# Mutating a minibinder against a staphylococcal acetyltransferase

The target is a GNAT family acetyltransferase from Staphylococcus. Its binding site combines a helical face carrying polar and aromatic side chains with a nearby region of strands and loops.

Target sequence: MDYRFERVTTEQVELLRRVSIETFEDAYREDDEDDQYFQDYIDSAFSYESLTREVTHSQSQFYLLVVEGRVAGYFKLNVGNAQTVDKGEDYAEIQRIYLYETYHGQHLGQLMFDKALKLAREADKTAIWLGVWPKNRQAIHFYKKQGMAKTGTLDFVMGGHVEEDDLMEMPIATDRLKQ

Starting 77-residue minibinder: MSEAFEEFRRLLSRLSPRNKRRFKRSIYLKMGGLSQQDLATIFKFIEDGENEDYIERFEKVFEPYHEELFALLRRFQ

The two are predicted to dock like this:
């Protein structure tokens, strides 16, 4: 399987916006009812203006995963002041990590997680963290297999709703680079 | 607490549950510079303005944003 990671630039914000919306819908589209708060989140978080600001932020990075010439997914890694919660200078955050539904079950989530971990290590971070919806048991299982553990909770706002996410963390093993 | 904060609390207490939802949506859509943590703090206070922990946390968020919050709140009076 031929794949590559491509760092998102300001020229690709419209592509990032489309990928972000489509993968988010794949991950969380489940409501048979009016989901105005879901649409409000999409309109706010994935607006061209918001994503441009995030792509140009010096302490955040977006990467596309490209598989055989097609975008399979993406992730966003934050350090320093770009983190959504002040975890300090030793931490990196995976704020977003998503695959298109058609790319599930091919170990591509592992490729993205490993890339994020490598980037965090290269930035001299000693820990990585994320928030995950507690009912997303498949994602929680995956993160535990990577070595992550729940260390607390976070608030996440989607439209007019406040949800409580699990805060998960793991150390980044810098000793392996010196062995 | 400031006089502005007490006036804000008074106006907020007059909102119906429906208008609290509309107020939260207005904040969400129009105050795009707020962090997720600040939004959560604001929304928890709007839903339970008598919770002492929420009052304390919200008062810190209120200070830098109070003019915008008042402007939006007045639309629901």
């Amino acid at each position: 399987m031929d794949y590559r990671f491509e760092r998102v630039t300001t020229e690709q914000v419209e592509l990032l916006r489309r990928v972000s919306i489509e993968t988010f819908e794949d991950a969380y589209r489940e409501d048979d009812e009016d989901d105005q708060y879901f649409q409000d989140y999409i309109d706010s978080a994935f607006s061209y203006e918001s994503l441009t600001r995030e792509v140009t932020h010096s302490q955040s990075q977006f990467y596309l995963l490209v598989v055989e010439g097609r975008v399979a997914g993406y992730f966003k890694l934050n350090v320093g002041n770009a983190q959504t919660v002040d975890k300090g200078e030793d931490y990196a955050e995976i704020q977003r990590i998503y695959l298109y539904e058609t790319y599930h079950g091919q170990h591509l989530g592992q490729l993205m997680f490993d890339k994020a971990l490598k980037l965090a290590r290269e930035a001299d971070k000693t820990a990585i963290w994320l928030g995950v919806w507690p009912k997303n048991r498949q994602a929680i299982h995956f993160y535990k297999k990577q070595g992550m553990a729940k260390t607390g909770t976070l608030d996440f706002v989607m439209g007019g709703h406040v949800e409580e996410d699990d805060l998960m963390e793991m150390p980044i093993a810098t000793d392996r680079l010196k062995q | 607490m400031s006089e502005a904060f007490e006036e804000f609390r008074r106006l907020l207490s007059r909102l119906s549950p429906r208008n609290k939802r509309r107020f939260k949506r207005s904040i969400y859509l129009k105050m795009g510079g707020l962090s997720q943590q600040d939004l959560a703090t604001i929304f928890k206070f709007i839903e339970d303005g008598e919770n002492e922990d929420y009052i304390e946390r919200f008062e810190k968020v209120f200070e830098p944003y109070h003019e915008e919050l008042f402007a939006l709140l007045r639309r629901f009076q």

All structures and binding effects described here were computed, and none was measured.

Initially, the binder's helix 2 spanned the site, with R25 forming a salt bridge to target D40 and Y28 lying against target D40, Y41, V157 and G159. Helix 3 covered the strands, setting L39 and F43 against target V157 and pairing K44 with target D155.

Each candidate added binder mutations to the incumbent, the best design so far, and replaced it only by improving on it.

## Candidate 1

F43L/E59D gave a better predicted binder and became the incumbent. The smaller leucine kept phenylalanine's contacts with target G160 and V162 but released V157. Binder Y28 gained a hydrogen bond to target S44, while binder K24 and Q36 lost theirs to the target backbone. Position 59 made no lasting contact, so leucine was the likelier contributor, though it was not tested alone.

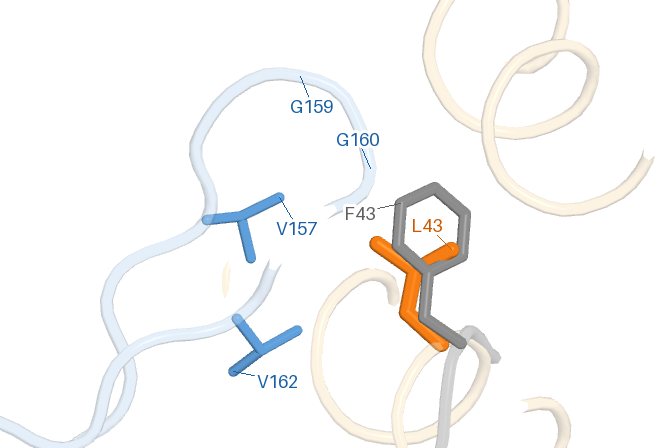
F43L beside target V157, G160 and V162, with the old side chain gray, the new one orange and target residues blue. Here and below, any dashes link polar atoms that lie close in one sampled model; the discussion ignores those that don't recur across predictions.

## Candidate 2

K24R/E47D was strongly disfavored by the calculation, and no reliable binding mode emerged. Binder K24, in helix 2, had only grazed target G160, and E47 had no stable contact. Both mutations preserved charge, and those sparse contacts did not explain the loss.

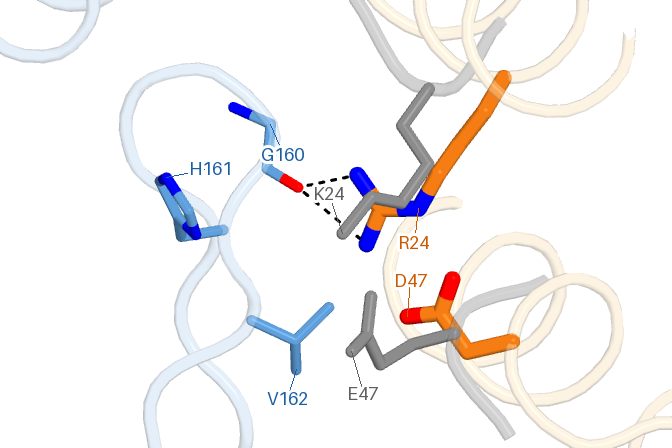
K24R/E47D with target G160, H161 and V162.

## Candidate 3

Y28W/L39F/A40R made a much poorer predicted binder whose placement was uncertain. Binder Y28 had nestled between the target's helical face and its V157–G160 stretch, while L39 and A40 had touched target V157 and D155, respectively. Enlarging all three may have overcrowded the interface.

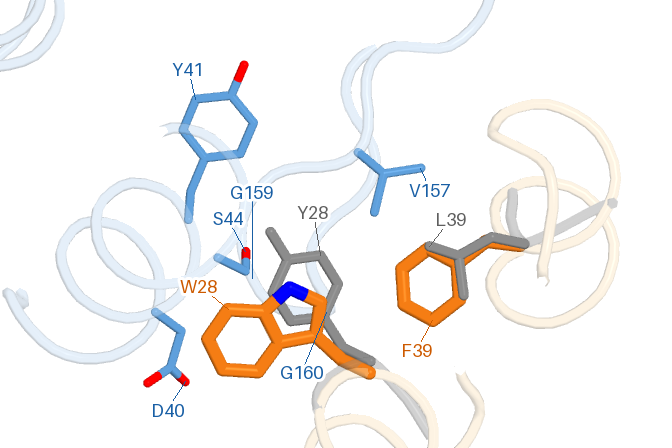
Y28W/L39F laid onto the earlier design's pose, with target D40, Y41, S44 and V157.

## Candidate 4

The calculation strongly disfavored Y28H/L39T and could not place it confidently. Histidine is shorter than tyrosine and might not span the same surface, while threonine offers less hydrocarbon than leucine to target V157. Either mutation could have been responsible.

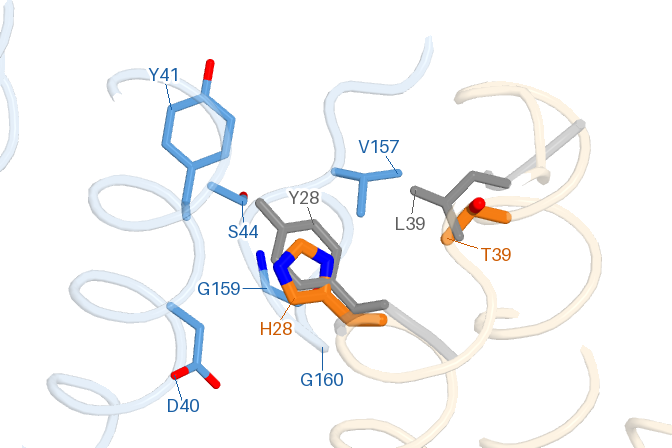
Y28H/L39T with target Y41, S44, V157 and G159.

## Candidate 5

Q37E/L39A left predicted binding essentially unchanged, so the incumbent stayed. Binder position 37 lost a marginal contact with target V85, and alanine at 39 scarcely reached V157. Binder R21 gained a backbone hydrogen bond with target Y37, which may have compensated. A large side chain at 39 appeared dispensable, pointing toward position 28 in the previous loss.

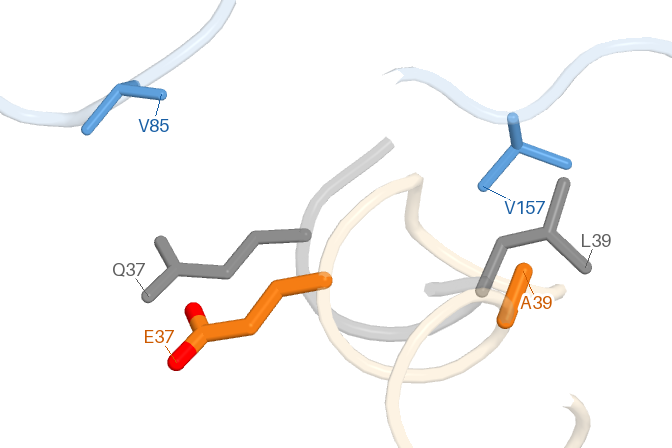
Q37E/L39A with target V85 and V157.

## Candidate 6

With R25M/Q36D, predicted binding was far poorer and no dependable pose was found. Methionine could not reproduce binder R25's salt bridge to target D40, a plausible cause. However, binder Q36, which had brushed target T84 and V157, also became negatively charged near an acidic site.

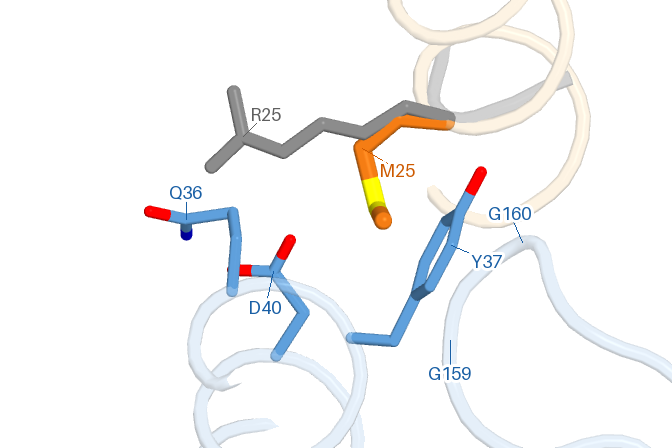
R25M with target Q36, Y37 and D40.

## Candidate 7

R21K/L29K/L39M was favored by the calculation, and all three mutations were carried forward. Binder R21 had lacked a stable contact, whereas K21 formed a salt bridge to target D34, hydrogen-bonded to target Q36 and packed against target Q36 and Y37. K29 replaced leucine's packing on target D40 with a salt bridge, and M39 kept the contact with V157. The lysines plausibly complemented this acidic face, although no mutation was isolated.

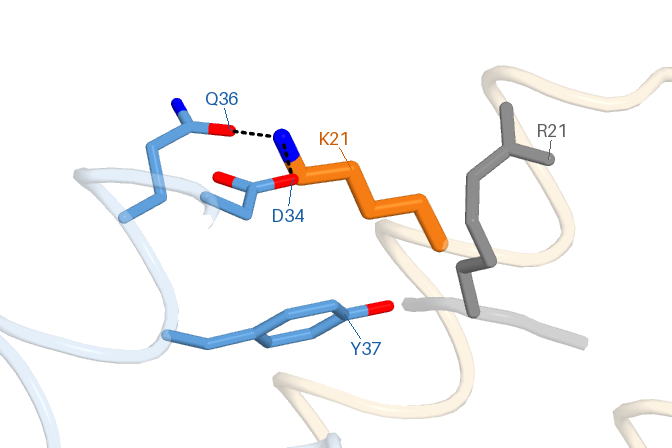
R21K with target D34, Q36 and Y37.

## Candidate 8

K24R/K60A was a poorer predicted binder. Arginine kept the hydrogen bond that binder K24 now made to target Y37 and added one to the G160 backbone, but binder Y28 lost its bond to target S44. Position 60 stayed out of contact. Arginine at 24 had again accompanied a loss, perhaps because its bulkier tip disturbed the neighboring fit.

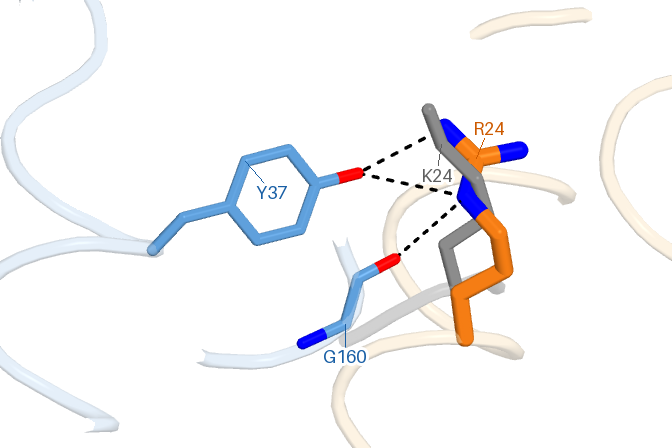
K24R with target Y37 and G160.

## Candidate 9

The calculation was indifferent to G32P/E52P, and neither proline was kept. Binder position 32, in a loop, and position 52, in helix 4, had no lasting target contact before or after. Proline restricts the backbone but seemed tolerated here.

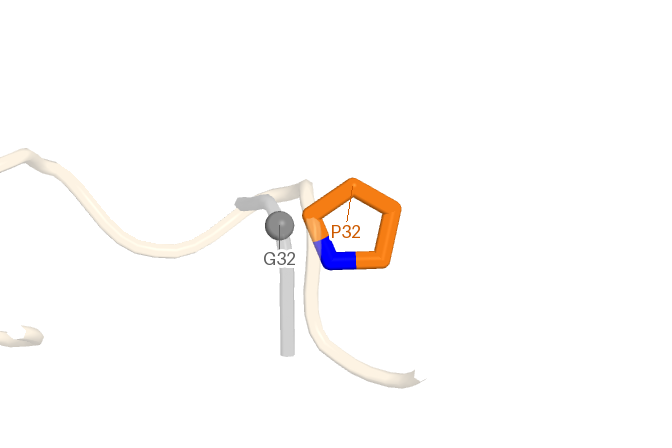
G32P, with no target residue close enough to draw.

## Candidate 10

R25H/A40R proved a much poorer predicted binder, without a trustworthy pose. Histidine, shorter and mostly neutral, is an unlikely substitute for binder R25 opposite target D40. Meanwhile, arginine may have been too large where binder A40 had fitted against target D155 and V162.

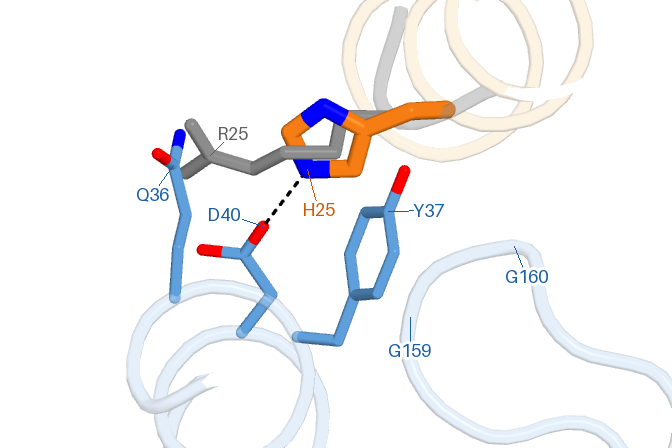
R25H with target Q36, Y37 and D40.

## Candidate 11

R25N/K29R was heavily disfavored by the calculation. Binder N25 still touched target Y37 but lost arginine's packing on target Q36 and its salt bridge to D40. Hydrogen bonds from binder K21 and Y28 also disappeared. R29 retained a salt bridge to target D40, suggesting that charge at 29 could not replace arginine at 25.

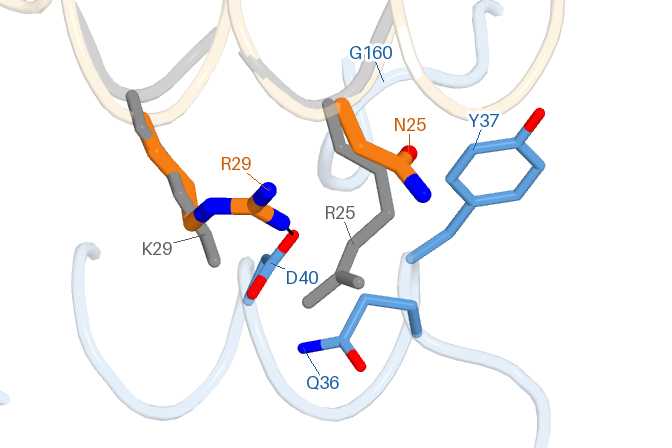
R25N/K29R with target Q36, Y37 and D40.

## Candidate 12

Predicted binding held about level with S26A/I27V/E63R, leaving the incumbent in place. None of these binder positions engaged the target steadily in either design. Although 26 and 27 lie in helix 2, their side chains presumably pointed away from the site.

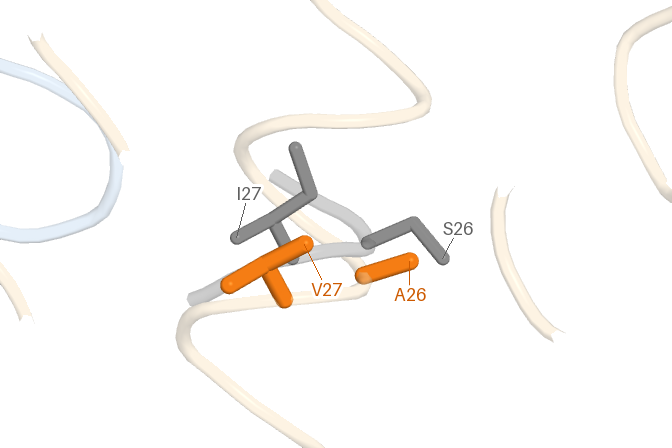
S26A/I27V, with no target residue near enough to show.

## Candidate 13

R22E/G49P yielded a better predicted binder, which took over as the incumbent. Binder E22 just reached target Q36, where arginine had made no stable contact, and loop position 49 remained off the interface. Binder K29 actually lost its salt bridge to target D40. The contacts did not explain the gain, though proline may have stiffened the loop.

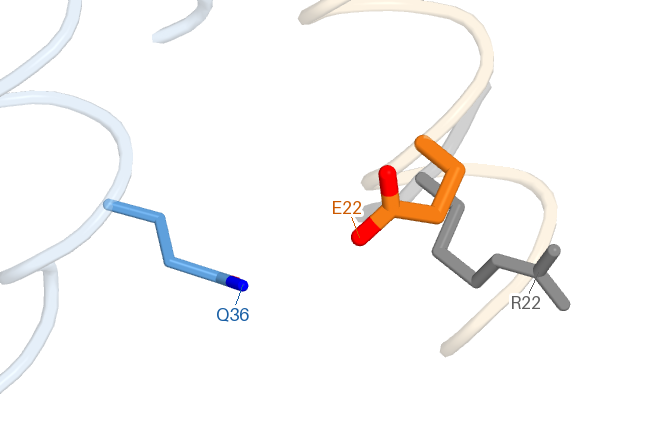
R22E beside target Q36.

## Candidate 14

The calculation disfavored K21V/K29E. Binder V21 still packed against target Y37 but lost lysine's hydrogen bond and packing with target Q36. Binder position 29 no longer touched target D40, consistent with repulsion between carboxylates. Both mutations also removed positive charge opposite an acidic surface.

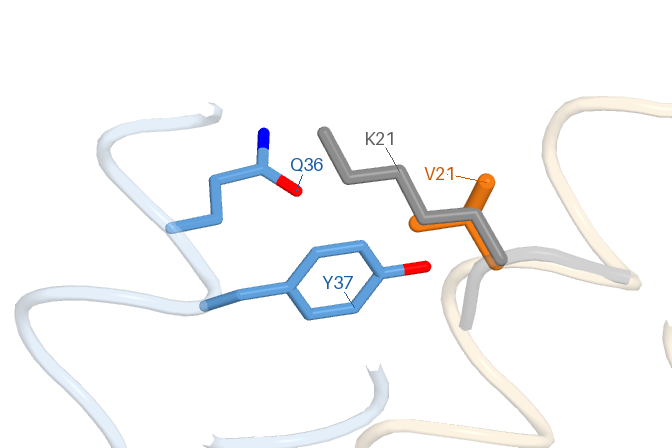
K21V with target Q36 and Y37.

## Candidate 15

K24E/L43F came out as a far poorer predicted binder. Glutamate lost binder K24's hydrogen bond to target Y37 and only skimmed G160, while binder R25 lost its packing on Y37. Phenylalanine regained contact with target V157, and binder Q36 again bonded to that residue's backbone. The charge reversal was a plausible cause, but phenylalanine may have contributed, since its earlier removal had accompanied a gain.

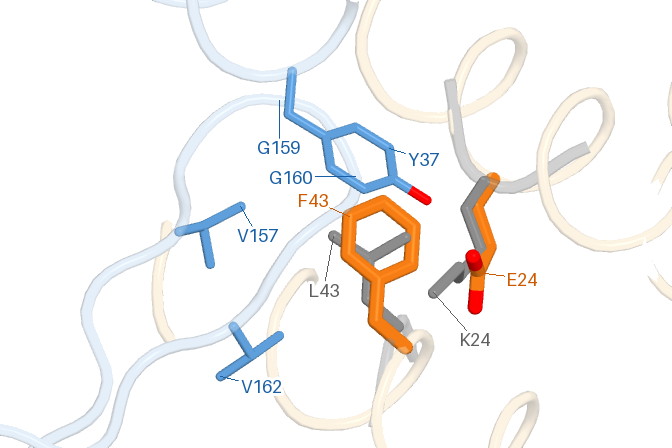
K24E/L43F with target Y37, V157, G160 and V162.

## Candidate 16

K21R/R25I/Y28N was sharply disfavored by the calculation. Binder R21 made only glancing contact with target Q36 and Y37, and I25 preserved arginine's packing without its salt bridge. N28 hydrogen-bonded to the target G159 backbone but abandoned tyrosine's contacts with target D40, Y41, S44 and V157. Binder K29 recovered its salt bridge, apparently too little to offset these losses.

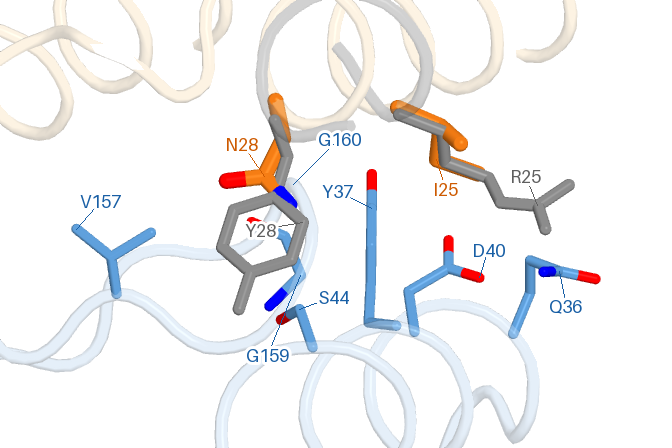
R25I/Y28N with target Y37, D40, S44 and G159.

## Candidate 17

Y28N/L43Y produced a much poorer predicted binder with no convincing placement. Asparagine again removed the broad aromatic surface at binder position 28. Tyrosine added bulk and a hydroxyl where binder L43 had rested against target G160 and V162, so either could have spoiled the fit.

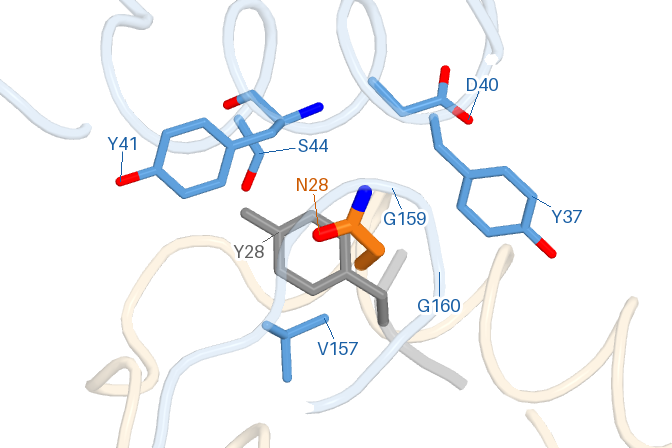
Y28N with target D40, Y41, S44 and V157.

## The final design

Candidate 13 was the best overall, a far better predicted binder than the start, with a confidently modelled interface. It carried R21K, R22E, L29K, L39M, F43L, G49P and E59D.

Final sequence: MSEAFEEFRRLLSRLSPRNKKEFKRSIYKKMGGLSQQDMATILKFIEDPENEDYIERFDKVFEPYHEELFALLRRFQ

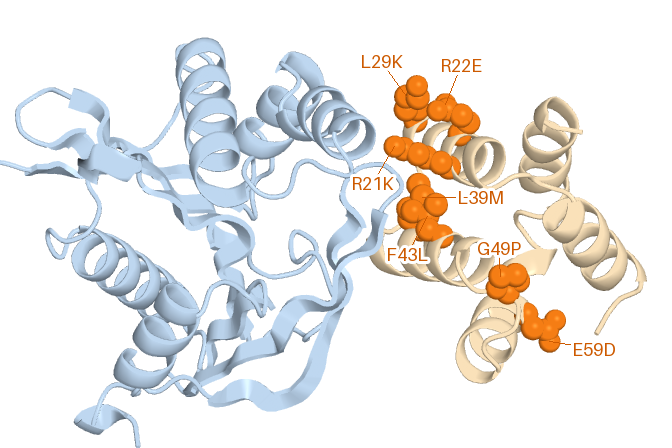
The final complex, with the target pale blue, the binder pale orange and side chains that differ from the start as orange spheres.

## What this target wants

The predictions favored a positively charged helix 2 built around binder R25 and Y28. Arginine paired with target D40, while tyrosine spanned the target's helical face and its V157–G159 stretch. Every candidate replacing either fared far worse, although each carried other mutations too. Lysines suited the surrounding binder positions, with K21 meeting target Q36 and Y37, K24 bonding to target Y37, and K29 resting against target D40.

On helix 3, the predictions favored modest nonpolar side chains: alanine at binder position 40 against target D155 and V162, and leucine at 43 against target G160 and V162. Position 39, beside target V157, accepted leucine, methionine or alanine. Binder K44 paired with target D155 and binder Q36 bonded to its backbone, but K44 was never mutated and Q36 only alongside R25.

The calculations argued against acidic residues at binder positions 24 and 29, arginine at 24 or 40, and aromatic rings at 43, with the caveat that none of these was tested alone.